# Editing a nanobody against a dipteran rhodanese domain

The starting design is a 113-residue nanobody modelled against a rhodanese domain-containing protein from Diptera, with its CDRs lying across a mostly helical face. All structures and binding outcomes here are computed, and none comes from an experiment.

Target sequence: MVTENIHIPVIRENSINAGSNDVIDLTKFVTYEEIKELPSYPAKMLIDVREPKELEETGRIPTSINIPLKQVAEKLSLDFSSDNFKTLFQREKPTVDTEIIFYCKIGARSQSATDLCYKLGYKNVKNYKGSWMEWAEKEGLKK

Starting nanobody: EVQLVESGGGVVQPGGSLRLSCVASRIDVSTLIIAWYRQTPGNQRDWLATITDNGMTSYADSVKGRFTVSRDNAKNTVYLQMNSLRPEDTALYYCRDLITRYWGQGTLVTVSS

Predicted starting complex, target first:
Amino acid sequence: MVTENIHIPVIRENSINAGSNDVIDLTKFVTYEEIKELPSYPAKMLIDVREPKELEETGRIPTSINIPLKQVAEKLSLDFSSDNFKTLFQREKPTVDTEIIFYCKIGARSQSATDLCYKLGYKNVKNYKGSWMEWAEKEGLKK
Amino acid sequence: EVQLVESGGGVVQPGGSLRLSCVASRIDVSTLIIAWYRQTPGNQRDWLATITDNGMTSYADSVKGRFTVSRDNAKNTVYLQMNSLRPEDTALYYCRDLITRYWGQGTLVTVSS
């Protein structure tokens, strides 16, 4: 299979090729309403990129798994073992076509994770910009 | 297209230090996400450290505090500084660009008295 010394080229939207240095990266953002409906869409993957201590203090958004931002490049690398991913996160490793949504506390770390994940070859990556602060406010939870 | 070449391996006593180099060609190292791995015979490659294109670093628990990854864009090189080396650090060390998934050929580190 294609695994060892064979590269799958990373396909990314290169803003330079769009003819303007000001090309807006149309990063797909996800609304609170879309996040609230995620239990009905088990094929989508919600990833909390906060540190585990933050989750211990506040909780997490339902359906999410926790991959701290500093681990995203390694854990979502296409070479990271699918078996190890399932063991660590109790979820199947996403494919390059899986809709992946990142969140953090305020949307900044999750934007970084979105950019990294796209560079790693994932094609359908989104940022819940409102993140934990918005979720907690609308759900009446500890921020 | 991307080529990564490791160097700097050698024989060192326990407690010693080595600095490994990962030199990139045909692409600016500043655009890569470089990870270091090591492998002992008969085992899978173990992840050690990553430096992203924007300079964020991360480390496996087994090397945190002893190993430091850094980048010198002028030399198109990523370094792995290894301090307080132990016999269990003996391995073949590789760098890898996580975007293109290309492996270097490895450099041998032996820690022995």

Numbering runs sequentially along each chain, without an antibody scheme. The nanobody's I33 (CDR1) and T52 (CDR2) rest on target L116. Also in CDR2, D53 forms a salt bridge with target K119, while M56 and S58 sit by target K70. In CDR3, L98 covers target A73 and S77, I99 leans on target K119, and R96 and R101 pair with target D79. Framework W47 lies against target E74.

## Round 1: R96P

In the starting design, CDR3 residue R96 makes a salt bridge to target D79. Replacing it with proline is computed to be favorable, and the variant becomes the current lead.

P96 has no lasting target contact, but the nanobody's W103 gains a hydrogen bond to D79. With R101 still supplying a positive charge there, the arginine at 96 may be redundant.

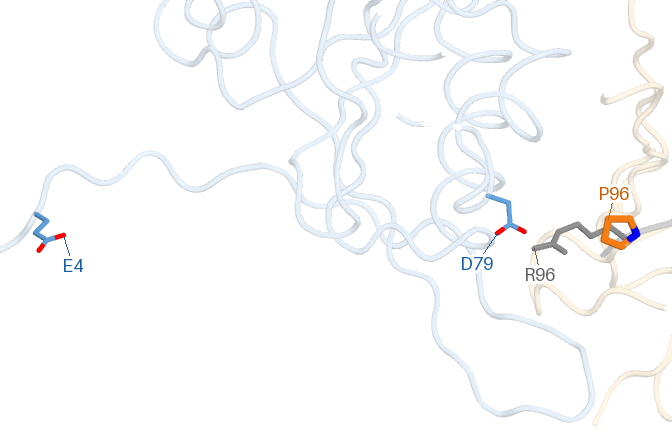
R96P with target E4 and D79; in the close-ups, old side chains are gray, new ones orange and target residues blue. Throughout, dashed lines are the polar contacts of just the one model drawn; the discussion ignores those that don't recur across predictions.

## Round 2: S58D

S58 in CDR2 touches target K70 and hydrogen-bonds to its backbone. With aspartate here, predicted binding is far weaker, so the edit is dropped.

The variant cannot be placed reliably on the target. An acid near a lysine sounds attractive, but a carboxylate cannot donate a hydrogen bond as serine can, and it may fit poorly so close to the backbone.

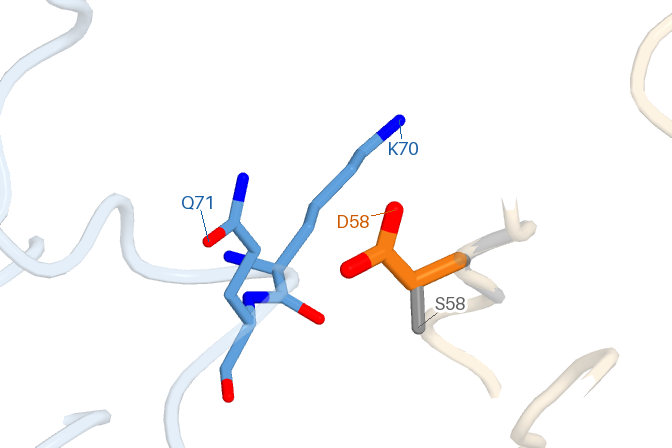
S58D laid onto the earlier pose, with target K70 and Q71.

## Round 3: M56E

M56 in CDR2 lies against target L69 and K70. Glutamate is computed to be very unfavorable, and methionine stays.

No dependable binding mode emerges. Leucine and the hydrocarbon stem of lysine offer a greasy surface, where burying a charge probably costs more than pairing with K70 could repay.

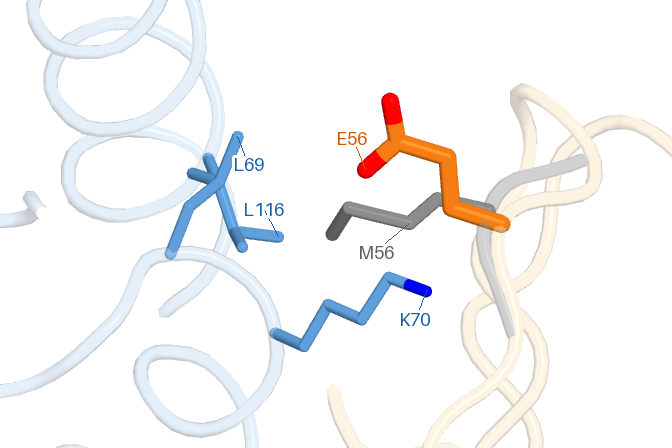
M56E with target L69, K70 and L116.

## Round 4: T57V + L98Y + R101L

T57 in CDR2 only grazes target K70. In CDR3, L98 covers target A73 and S77, while R101 touches L78 and pairs with D79. Predicted binding is much weaker for the combination, which is set aside.

The pose becomes uncertain. Tyrosine may crowd the space at 98, and leucine cannot keep the salt bridge, but the effects cannot be separated.

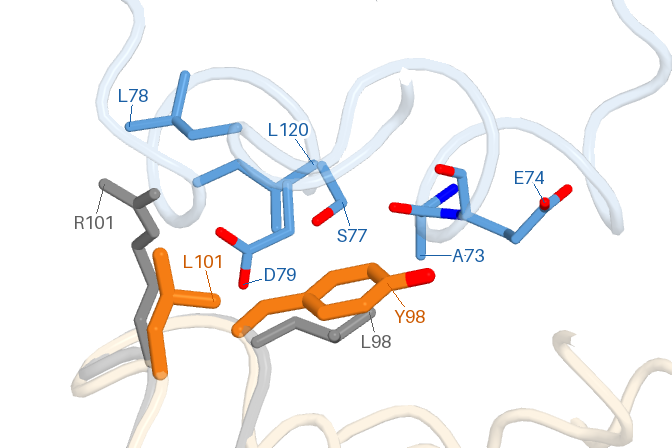
L98Y and R101L laid onto the earlier pose, with target A73, E74, S77, L78, D79 and L120.

## Round 5: T50V + S58D

Both are in CDR2, where T50 brushes target A73 and E74 and S58 bonds to the K70 backbone. The pair is computed to be strongly unfavorable and is not kept.

Again there is no trustworthy pose. S58D does the same alone, so this says little about valine at 50.

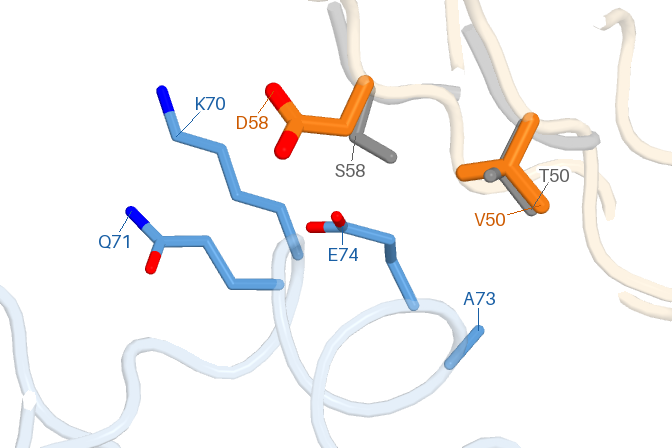
S58D and T50V with target K70, Q71, A73 and E74.

## Round 6: S58T + R101G

These edits replace the serine beside target K70 and the arginine that reaches target L78 and D79. Predicted binding comes out far weaker, leaving the current lead unchanged.

The nanobody's placement is unresolved. Threonine keeps a hydroxyl but adds a methyl close to the target, while glycine removes the salt bridge altogether. Either could be responsible.

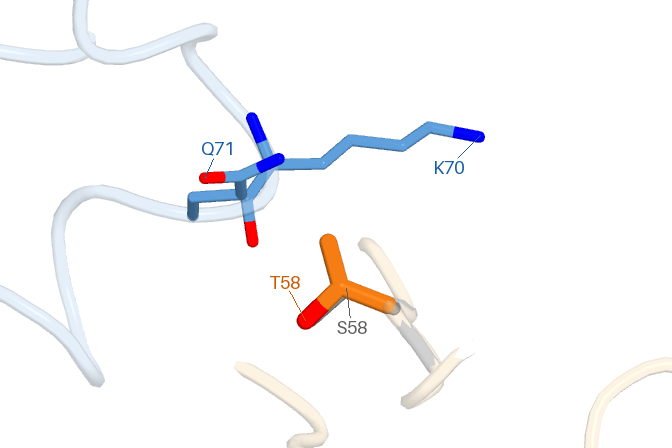
S58T laid onto the earlier pose, with target K70 and Q71.

## Round 7: T57L + P96H

T57 is at the margin of target K70, and P96 has no consistent partner. Predicted binding is stronger, and both edits enter the current lead.

L57 remains peripheral. H96 hydrogen-bonds to target D79, while W103 loses its bond to that residue. Histidine may be a better-placed donor for the aspartate, though neither edit is tested alone.

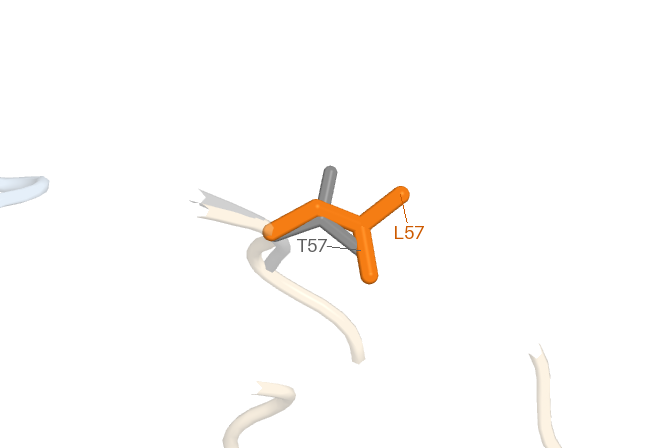
T57L, with no target residue close enough to be drawn.

## Round 8: M56I + S58G + T100N

M56 contacts target L69 and K70, S58 bonds to the K70 backbone, and T100 in CDR3 makes no regular contact. The set is computed to be favorable and becomes the current lead.

I56 keeps the contacts with L69 and K70, G58 only skims K70, and N100 has no steady partner. The serine's hydrogen bond is thus dispensable in this setting. A less flexible hydrophobe at 56 and more room at 58 might help CDR2 settle, but no single edit can take the credit.

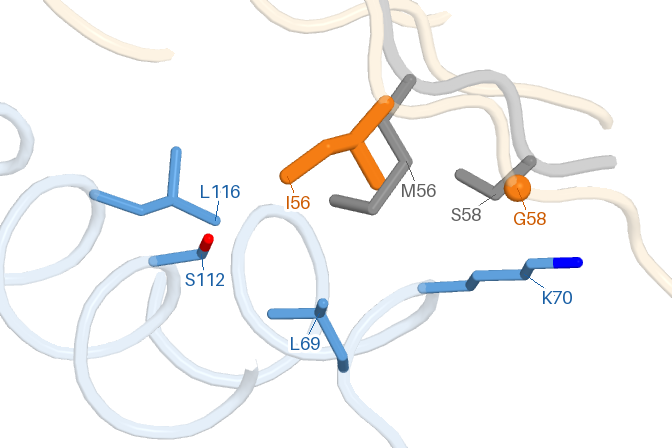
M56I and S58G with target L69, K70, S112 and L116.

## Round 9: I33L

I33 in CDR1 rests on target L116. Leucine leaves predicted binding essentially unchanged, so the current lead keeps isoleucine.

L33 reaches both L116 and L120, and the nanobody's Y37 gains a hydrogen bond to target E74. Either aliphatic side chain seems to suit this leucine patch, and the added contacts bring no clear benefit.

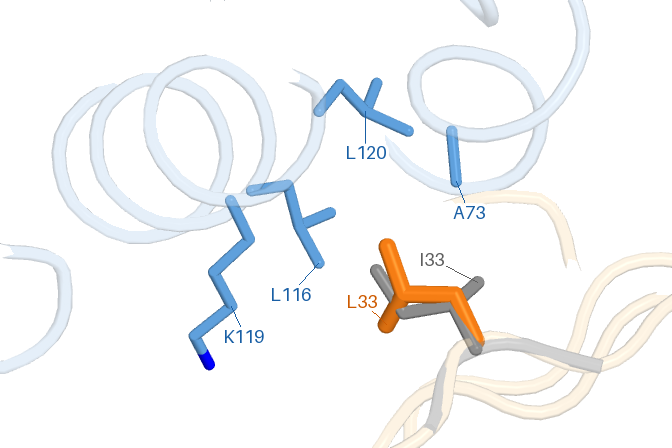
I33L with target A73, L116, K119 and L120.

## Round 10: I33L + G58H

I33 sits on target L116, and G58 lies at the edge of K70. Together, the edits are computed to be highly unfavorable and are discarded.

L33 again touches L116 and L120. H58 presses against K70, the pose shifts, and I56 loses L69 and K70. Since I33L alone is neutral, the likely cause is the histidine ring pushing CDR2 away.

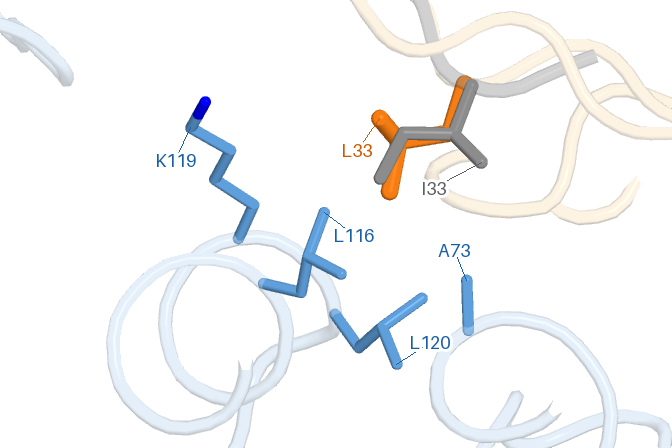
I33L with target A73, L116, K119 and L120.

## Round 11: L98M + I99V

In CDR3, L98 spans target A73 and S77, and I99 leans on K119. Predicted binding is weaker, and neither edit is carried forward.

M98 keeps A73 but loses S77, while the shorter V99 hardly reaches K119. Both remain hydrophobic, which suggests that shape and reach matter too, although each edit's share is unknown.

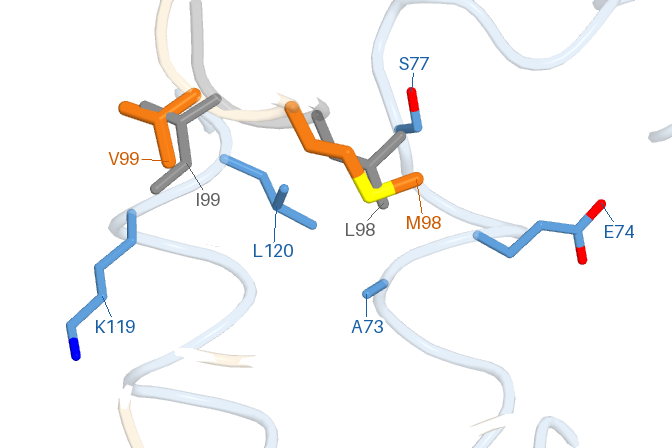
L98M and I99V with target A73, E74, S77, K119 and L120.

## Round 12: D53E + R101H

D53 forms a salt bridge with target K119, and R101 forms one with D79 while touching L78. The double edit makes predicted binding much weaker, so the current lead stands.

No reliable pose is found. Glutamate keeps the charge but lengthens the side chain, and histidine is shorter than arginine and mostly neutral. One or both ion pairs may be disrupted.

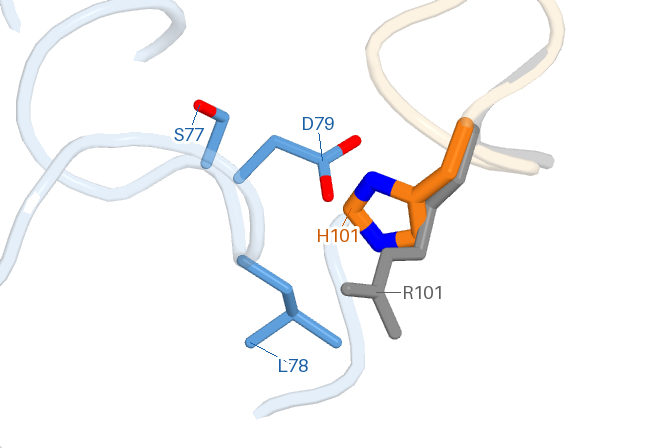
R101H laid onto the earlier pose, with target S77, L78 and D79.

## Round 13: T52F + D53Y

T52 touches target L116, and its neighbor D53 pairs with K119. Two aromatics here are computed to be very unfavorable and are not adopted.

F52 contacts A73 as well as L116. Y53 still lies against K119 but has no salt bridge, and L98 loses target S77. The missing charge, the added bulk or both could explain the result.

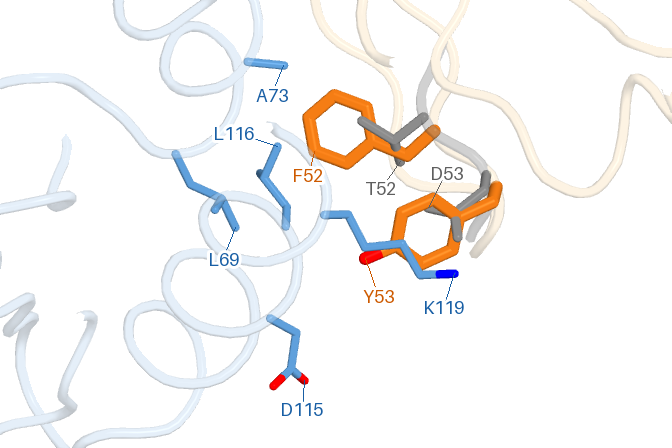
T52F and D53Y with target L69, A73, D115, L116 and K119.

## Round 14: G58T

G58 makes only glancing contact with target K70. With threonine, predicted binding is far weaker, and glycine stays.

T58 meets K70 and I33 picks up target K119, but I56 loses L69 and K70, and L98 loses S77. This echoes round 10 and suggests that anything much larger than serine at 58 pries neighboring contacts apart.

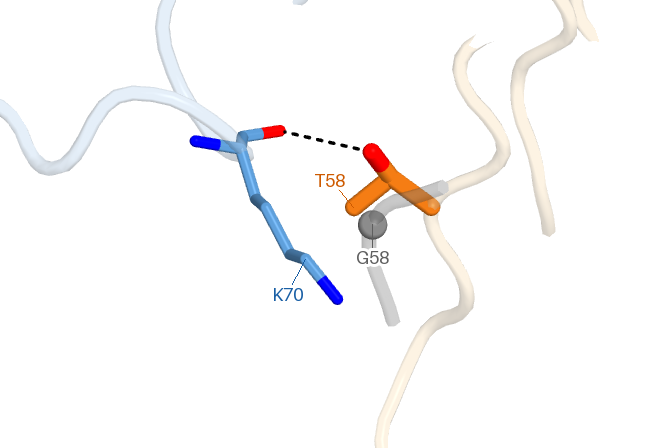
G58T with target K70.

## Round 15: I33L + L57V + L98I

I33 contacts target L116, L57 grazes K70, and L98 covers A73 and S77. This combination is computed to be strongly unfavorable and is left behind.

The new residues touch the same partners, so the contacts do not explain the drop. I33L is neutral alone, which points tentatively to L57V, L98I or an effect of combining them.

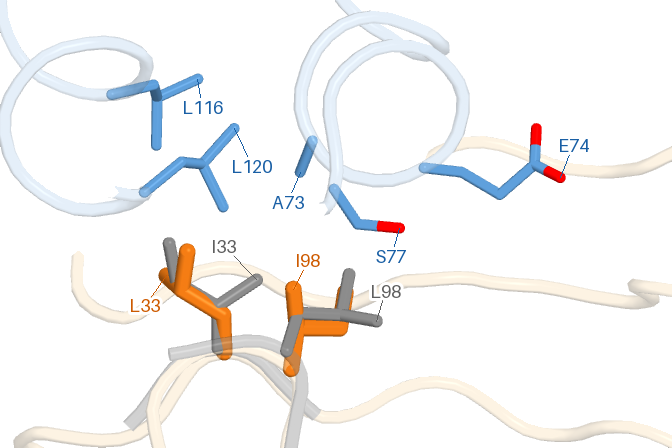
L98I and I33L with target A73, E74, S77, L116 and L120.

## Round 16: I33G + D53W + H96N

I33 rests on target L116, D53 pairs with K119, and H96 hydrogen-bonds to D79. Predicted binding is far weaker, and the current lead is retained.

The complex has no well-defined pose. Glycine removes a hydrophobic side chain, tryptophan replaces a charge with bulk, and asparagine changes the hydrogen-bond donor. Any of these could contribute.

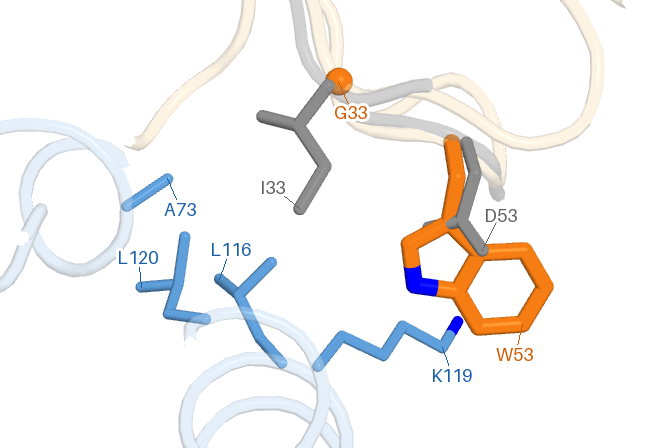
D53W and I33G laid onto the earlier pose, with target A73, L116, K119 and L120.

## The final design and what the target favors

The best design overall comes from round 8 and differs from the start by M56I + T57L + S58G + R96H + T100N. Its predicted binding is far stronger than the starting design's, and its interface is modelled with confidence.

Final nanobody: EVQLVESGGGVVQPGGSLRLSCVASRIDVSTLIIAWYRQTPGNQRDWLATITDNGILGYADSVKGRFTVSRDNAKNTVYLQMNSLRPEDTALYYCHDLINRYWGQGTLVTVSS

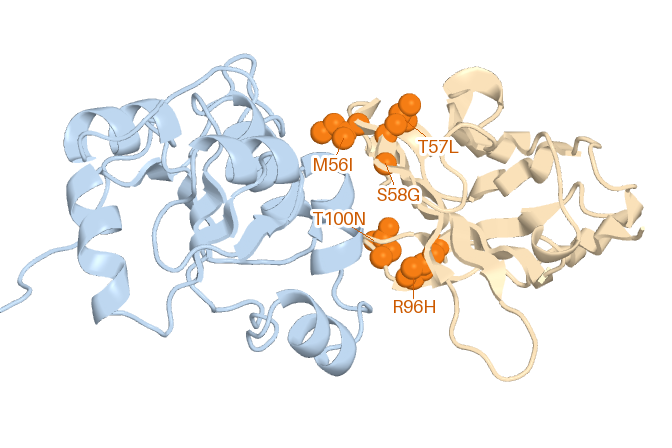
The final complex, with the target pale blue, the nanobody pale orange and side chains that differ from the start as orange spheres.

The predictions favor aliphatic side chains on the target's helical face: isoleucine or leucine at nanobody position 33 against target L116, a hydrophobe such as I56 against L69 and K70, L98 over A73 and S77, and I99 along K119. The nanobody's T52 adds contact with L116, while framework W47 meets target E74 and Q44 hydrogen-bonds to target N84.

Charge pairing appears to matter in two places, with the nanobody's D53 facing target K119 and R101 facing target D79. Every variant that changes either has far weaker predicted binding, though always alongside other edits. Position 96 needs no arginine, and the best design places a hydrogen-bonding histidine there.

The clearest preference is for a very small residue, glycine or serine, at position 58 beside target K70. The predictions argue against acids at 56 or 58, bulk at 58 and, less directly, paired aromatics at 52 and 53 or replacing L98. They favor preserving the existing fit over adding a contact that displaces its neighbors.